# Antibody edits at the surface of a bacterial DUF1902 protein

The target, a bacterial DUF1902 domain-containing protein: MRQVTVSAFWDDEANVWVAESDDVPGLVTEAESIEKLTQKLQVLIPELIGLAGGRHELADVHLRIERHLELAV

The starting antibody Fv: VH: EVQLQQSGPELVKPGASVKISCKASGYTFTSKRTNWVKQSHGKSLEWIGDINRLYGDTSYNQKFKARATLTVDKSSSTAYMELRSLTSEDSAVYYCVKKIPDPETGLEPIVWGTGTTVTVSS VL: DIVMTQSPASLAVSLGQRATISCRASKSVAINGINVLHWYQQKPGQPPKLLIYLATRLASGVPVRFSGSGSGTDFTLNIHPVEEEDVATYYCQHTVKGPQTFGSGTKLEIK

Modelled complex:
Amino acid sequence: MRQVTVSAFWDDEANVWVAESDDVPGLVTEAESIEKLTQKLQVLIPELIGLAGGRHELADVHLRIERHLELAV
Amino acid sequence: EVQLQQSGPELVKPGASVKISCKASGYTFTSKRTNWVKQSHGKSLEWIGDINRLYGDTSYNQKFKARATLTVDKSSSTAYMELRSLTSEDSAVYYCVKKIPDPETGLEPIVWGTGTTVTVSS
Amino acid sequence: DIVMTQSPASLAVSLGQRATISCRASKSVAINGINVLHWYQQKPGQPPKLLIYLATRLASGVPVRFSGSGSGTDFTLNIHPVEEEDVATYYCQHTVKGPQTFGSGTKLEIK
């Protein structure tokens, strides 16, 4: 079972979530919502790591989400 | 088209410092890390280090660690590389390099900055 | 550190023929089956330009006569057919971990 961690962070200038992973080099993608980002990841990760090449290997994908908020208190 | 704009050429004396800037133009979102690369006199390429624009954490090639400092200015989305105690061996072109998502593929080609020529002379 | 050994240092090829450039890493540059090796073209006075990323993927706007192959430690850039505009220096690079090292370059000329 392959372990993959993907980090998603909010880009305040682009107003999108950006996803990257040290476990999946070449993955940098974006979406306006986490739901849409997850849909993209389900296509891109298998394509990058070759799961579609006739192999039936599962990947355990942990999506870590981080957003910095500035709040008046 | 996204372009990484770098500051202009520098002519400096031995022992001085230089600080080079790098900023994406055209689009504002890119990967979180900015890499820096030295190319001596059109020859071999050397990776200097990288910096995470979100948290400021850095990673350095040991060859440069004592003299190089990578920083970011979050308000301007500009990355900087400072190189101290310059010698003639530091005369080179310095590049910033980032992964920039291709909107058609969703994958990240690698884009190089315009380059900054540093000349160290007396 | 992962050492990138690139050969040949220079190569003269007739127009329309094949150029083959080799890059060998001292350690595997694969992460989860993804070969984190890139090929660049550089012409005098210009930054390096990405040709191939992740060993085999053609960068946008790069002609299909460029191709990359290999895995693990041994990689090849092929140019076929060679055209006059291909006169340049070619570099390989890994970005597996720091330091992200480069090959020493291959200068391609037309003979």

The heavy chain lay across the target's strands, meeting F9, V18 and V28 among acidic residues such as D11, E20 and E30. The light chain covered the loop around target P25 and reached helical L48 and I49. Numbering runs sequentially along each chain. All structures and binding effects here were computed, not measured.

## The helix edge and the P25 loop

Step 1 made heavy-chain T30→S/G106→N. T30 had grazed target F9 and D11, and G106 target V28, T29 and L44. The variant's predicted affinity increased, making it the running best. S30 remained peripheral, whereas N106 hydrogen-bonded to target T29 and packed against L44. Nearby, heavy-chain K32 gained a salt bridge to target E20. An amide reaching where glycine could not may have helped, but neither edit was tested alone.

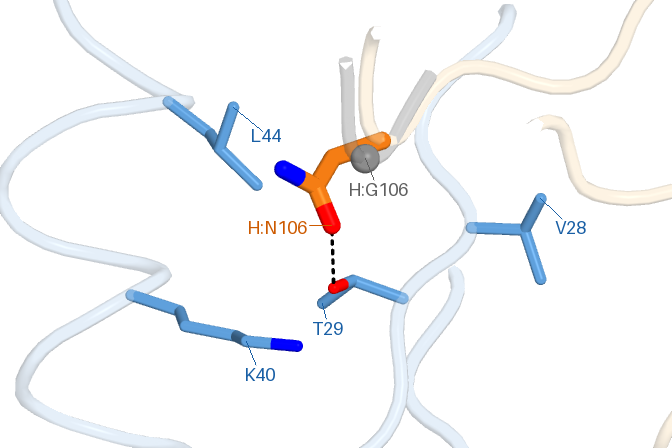
Heavy-chain G106→N near target T29, K40 and L44, with the old side chain gray, the new one orange and target residues blue. Only one of the repeated predictions is pictured each time, with dashes for its possible hydrogen bonds; the text goes by what most predictions agree on, which may be fewer bonds.

Step 2 tried light-chain I31→L, where isoleucine had rested on target D23 and P25. The modelled effect on binding was neutral, and the edit was not kept. Leucine held only P25, and the heavy-chain K32 salt bridge disappeared. Either hydrophobic isomer apparently sufficed against the proline ring.

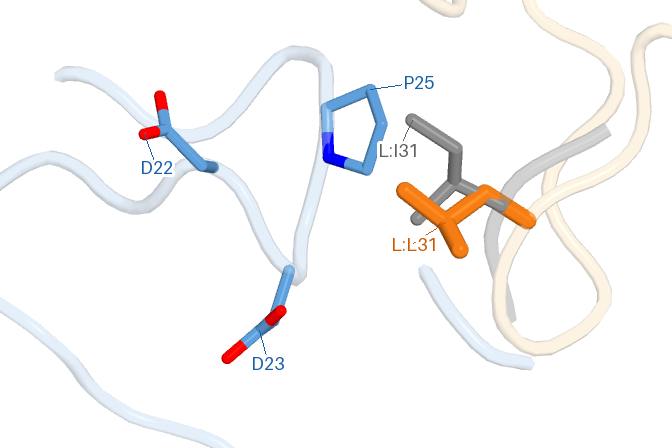
Light-chain I31→L beside target D22, D23 and P25.

Step 3 paired heavy-chain S30→H with light-chain L54→S. The serine had brushed target F9, D11 and V18, and the leucine P25 and G26. The takeaway was that predicted binding deteriorated, so both edits were dropped. H30 stayed marginal, S54 only skimmed P25, and the K32 salt bridge was again lost. Since that loss had been tolerated in step 2, the contacts offered no clear explanation.

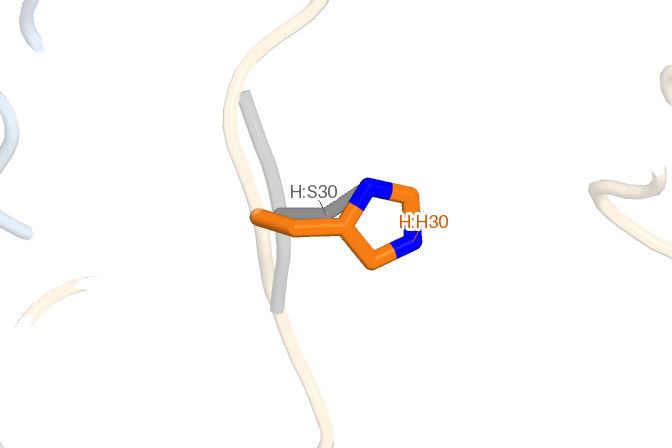
Heavy-chain S30→H, with no target residue close enough to draw.

## The strand face

Step 4 made heavy-chain F29→Y/L54→Q/E108→R. F29 had packed on target V18, T29 and E30, and L54 on F9. E108 had lain on G26 and V28, near the like-charged E20. Were the binder to take on these edits, the expected result would be a loss of binding, so they were set aside. Y29 hydrogen-bonded to E30 but left V18 and T29, and Q54 lost F9. R108 formed a salt bridge with E20, while heavy-chain K32 and R53 lost theirs to target E20 and D11. The new charge pair may merely have displaced an existing one.

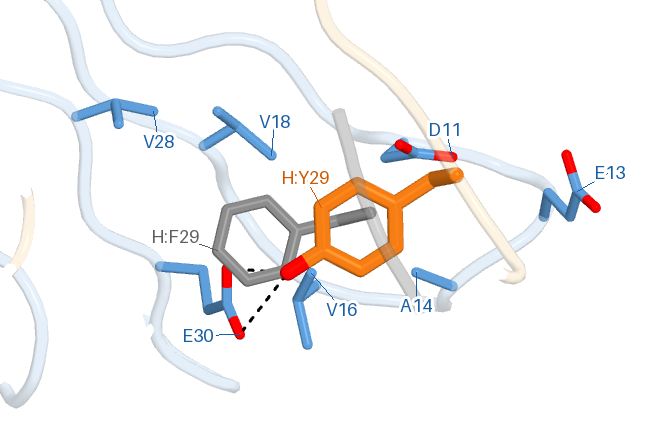
Heavy-chain F29→Y near target V16, V18 and E30.

Step 5 combined heavy-chain F29→H/Y55→N with light-chain I34→M. F29 had the same partners as before, Y55 had hydrogen-bonded to target E66, and I34 had nestled among V24, P25, L48 and I49. Against the running best, the computed effect was a reduction in binding, and nothing was kept. H29 shifted toward A14 and V16, N55 lost E66, and M34 lost I49. Methionine may have fitted that hydrophobic patch less snugly, though any of the edits could have contributed.

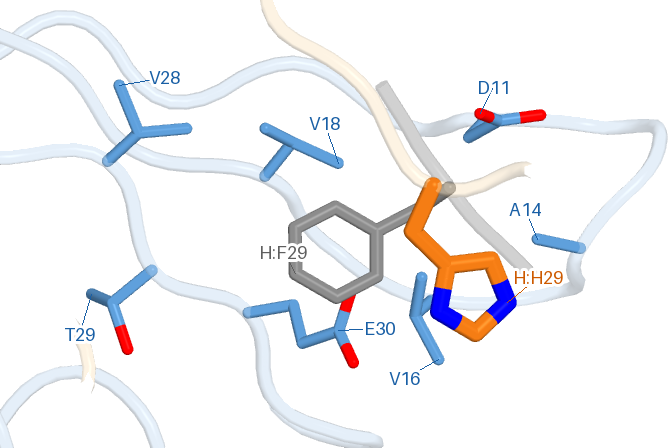
Heavy-chain F29→H among target A14, V16, V18 and E30.

Step 6 made heavy-chain F29→A, removing the ring from target V18, T29 and E30. Predicted affinity rose, and this became the running best. Alanine touched only E30, but heavy-chain neighbours gained contacts: K23 a salt bridge to target E13, Y27 packing on E13, and P101 packing on T29. The K32 salt bridge was lost. A small side chain probably let the surrounding loops settle against the target.

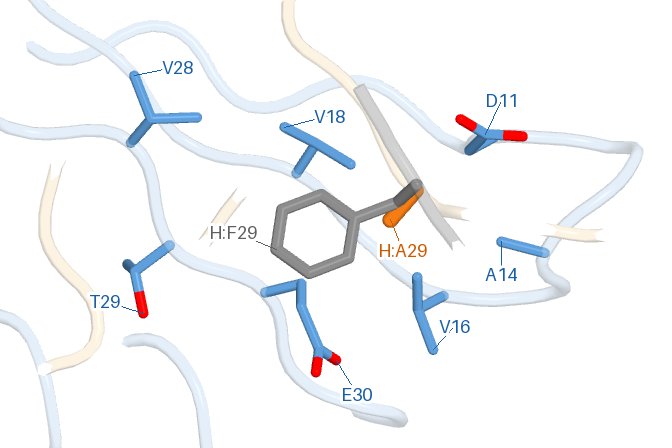
Heavy-chain F29→A facing target V18, T29 and E30.

## CDR-H3 between strand and helix

Step 7 made heavy-chain P101→A/N106→H/E108→M. P101 had covered target V28, T29 and E30. N106 had by now hydrogen-bonded to K40 and packed on L44, and E108 had rested on G26 and V28. The predicted effect was neutral, leaving the running best unchanged. A101 kept proline's partners, H106 only brushed L44, and M108 had no stable contact. Heavy-chain S31 gained a hydrogen bond to target E20, which perhaps offset the losses.

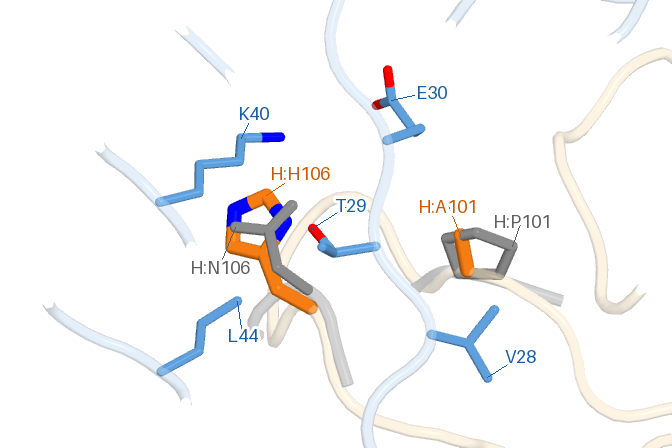
Heavy-chain P101→A/N106→H near target V28, T29, E30, K40 and L44.

Step 8 joined heavy-chain P101→F/L107→I to light-chain R57→D. P101 had sat on target V28 through E30, L107 had packed on L44 and L48, and R57 had formed a salt bridge with E47. Here modelled binding deteriorated sharply, and the set was discarded. F101 kept proline's partners, but I107 and D57 lost theirs, and heavy-chain N106 lost target K40. Isoleucine's branching near the backbone and an acid facing E47 could each have loosened the hold on the helix.

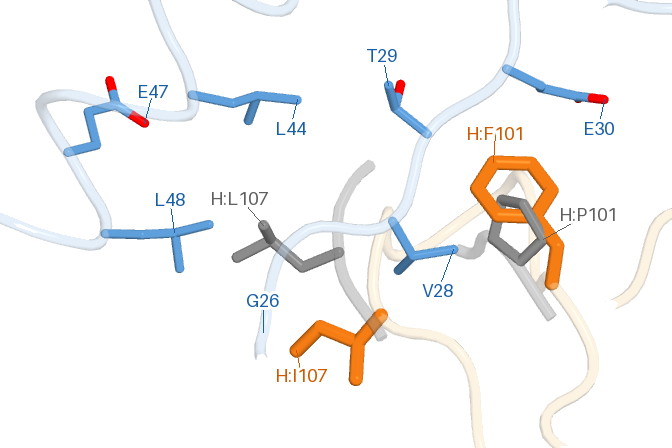
Heavy-chain P101→F/L107→I near target V28, T29, L44 and L48.

Step 9 made heavy-chain T28→M/L107→P. T28 had only grazed target D11 and A14, while L107 had lain against L44 and L48. Adopting the pair would, by prediction, cause a large loss of binding, so it was not kept. M28 made no lasting contact, P107 merely brushed V28, and N106 again lost K40. Proline has little reach and constrains the backbone. With step 8, this suggested that leucine anchored the loop, although it was never changed alone.

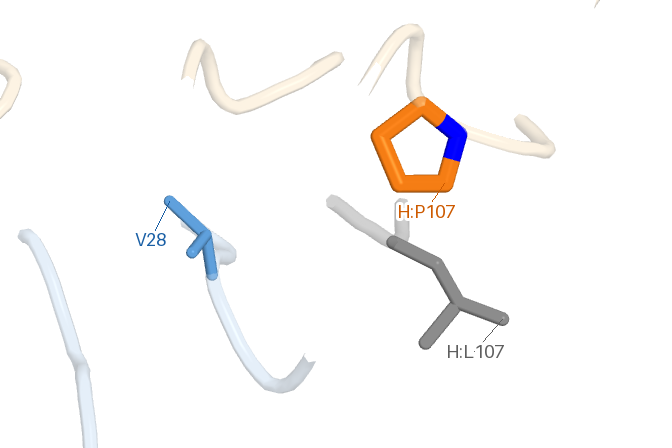
Heavy-chain L107→P near target V28, with the old binder laid onto the new pose.

## The rim around F9, E66 and P25

Step 10 combined heavy-chain L54→Q/Y55→N with light-chain I31→L. The old residues had contacted target F9, E66 and P25, respectively. Judged against the running best, the computed effect was neutral, and the edits were left behind. Q54 held F9 this time, L31 held P25, and N55 lost E66, while heavy-chain S31 hydrogen-bonded to target E20. The E66 contact thus seemed dispensable here.

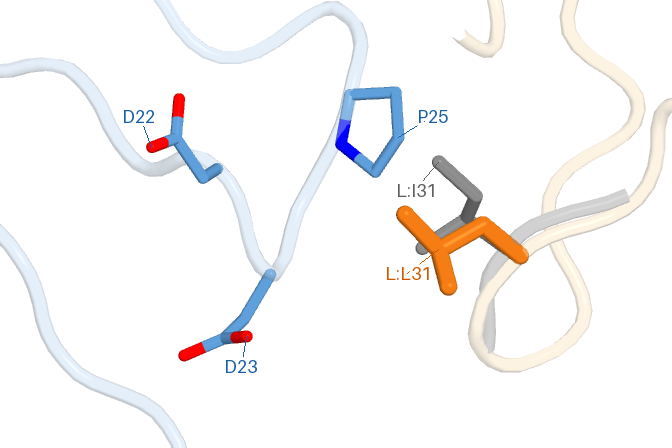
Light-chain I31→L next to target D23 and P25.

Step 11 made heavy-chain R33→K/P109→A with light-chain I31→L. Neither heavy-chain residue had touched the target consistently, and I31 had packed on P25. The variant's predicted affinity increased, and it became the running best. K33 and A109 also stayed off the target, and L31 kept P25. Heavy-chain S31 gained its bond to E20, while K23 lost its salt bridge to E13. The contacts did not explain the gain. Since I31→L alone had been neutral earlier, the heavy-chain edits may have acted through loop shape.

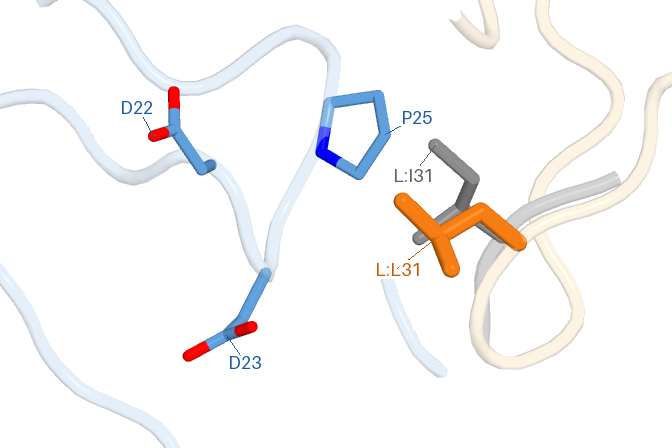
Light-chain I31→L by target D22, D23 and P25.

Step 12 tried heavy-chain T28→S/L54→F. T28 had skimmed target D11 and A14, and L54 had packed on F9. The modelled effect was neutral, so neither edit was retained. S28 brushed only A14, and F54 still packed on F9, while heavy-chain Y27 and S77 lost their packing on target E13. Target F9 seemed to accept varied partners without rewarding another aromatic ring.

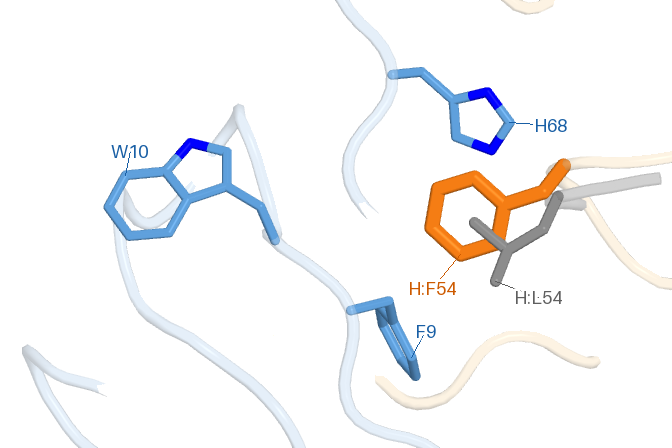
Heavy-chain L54→F near target F9, W10 and H68.

Step 13 made heavy-chain Y27→K/Y55→H. Y27 had rested on target E13, and Y55 had packed on and hydrogen-bonded to E66. In the prediction, binding held steady, and the running best stood. H55 reproduced tyrosine's contacts, plausibly because it too is a ring able to donate a hydrogen bond. K27 only grazed E13 and A14, forming no salt bridge despite its charge.

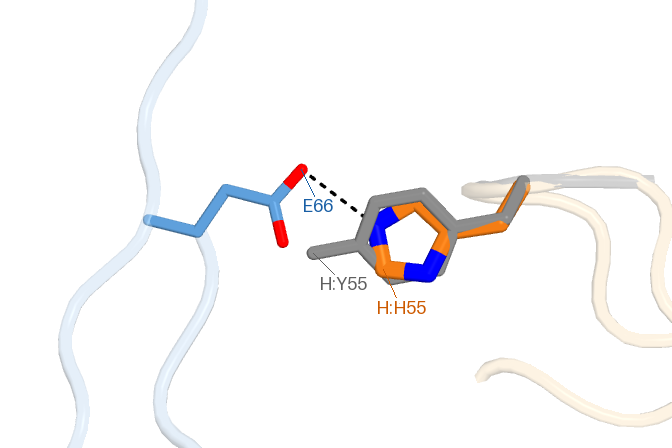
Heavy-chain Y55→H beside target E66.

## The A14 turn and the T29 strand

Step 14 made heavy-chain Y27→S/A29→L. Y27 had packed on target E13, and A29 had lightly touched D11, A14, V16 and V18. Taking on the pair would be expected to weaken binding, and it was dropped. S27 lost contact, while L29 packed on all of alanine's neighbours and E30. However, heavy-chain S30, S31 and S77 lost hydrogen bonds to target D11, E20 and E13, respectively. Bulk at position 29 may have propped the loop away, consistent with step 6, though Y27→S could have shared the cost.

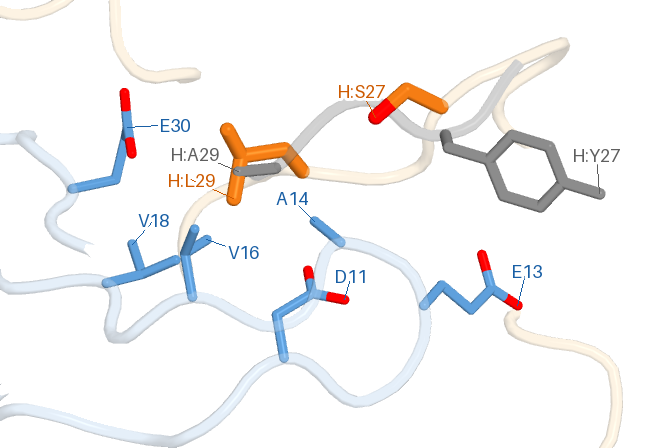
Heavy-chain Y27→S/A29→L near target D11, E13, A14, V16 and V18.

Step 15 made heavy-chain P101→K/N106→G. P101 had covered target V28 through E30, and N106 had hydrogen-bonded to T29 and K40 and packed on L44. Relative to the running best, the predicted effect was a reduction in binding, so the pair was not kept. K101 retained the packing and formed a salt bridge with E30, but sat near the positive K40. G106 made only glancing contact. Repulsion and the missing side chain probably outweighed the new charge pair.

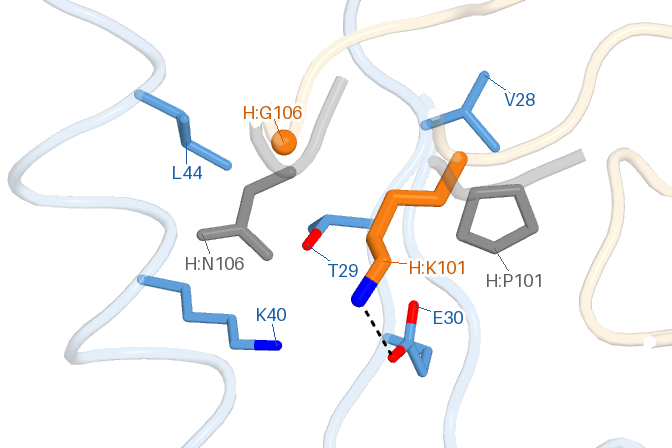
Heavy-chain P101→K/N106→G among target T29, E30, K40 and L44.

## What the target asks of a binder

The best design came from step 11, carrying heavy-chain F29→A/T30→S/R33→K/G106→N/P109→A and light-chain I31→L. Its predicted binding was far better than that of the start, with a confidently modelled interface.

Its sequence: VH: EVQLQQSGPELVKPGASVKISCKASGYTASSKKTNWVKQSHGKSLEWIGDINRLYGDTSYNQKFKARATLTVDKSSSTAYMELRSLTSEDSAVYYCVKKIPDPETNLEAIVWGTGTTVTVSS VL: DIVMTQSPASLAVSLGQRATISCRASKSVALNGINVLHWYQQKPGQPPKLLIYLATRLASGVPVRFSGSGSGTDFTLNIHPVEEEDVATYYCQHTVKGPQTFGSGTKLEIK

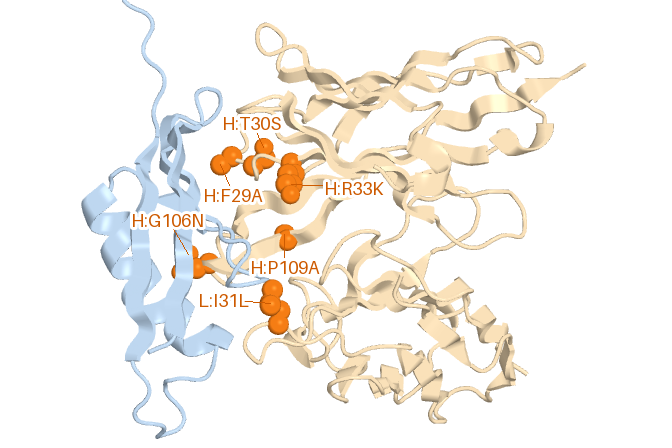
The final complex, with the target pale blue, the binder pale orange and side chains that differ from the start as orange spheres.

The predictions favored a firm hold on the target helix: heavy-chain L107 against L48, light-chain R57 opposite E47, and a polar side chain at heavy-chain 106, where asparagine linked T29 and K40 and histidine was tolerated. They also favored hydrophobic cover for target P25, with isoleucine at light-chain 34 and leucine or isoleucine at 31.

On the strands, they favored compact residues: alanine at heavy-chain 29 and proline or alanine at 101. These sat alongside polar contacts from heavy-chain S30 and R53 to target D11, and from S31 and K32 to E20. Heavy-chain 54 and 55 were more forgiving.

The modelled results argued against bulk at heavy-chain 29 or 101, replacing heavy-chain L107, and placing an acid opposite target E47, although most of that evidence came from combined edits. New salt bridges or extra packing did not ensure better predicted binding when neighbouring contacts were lost.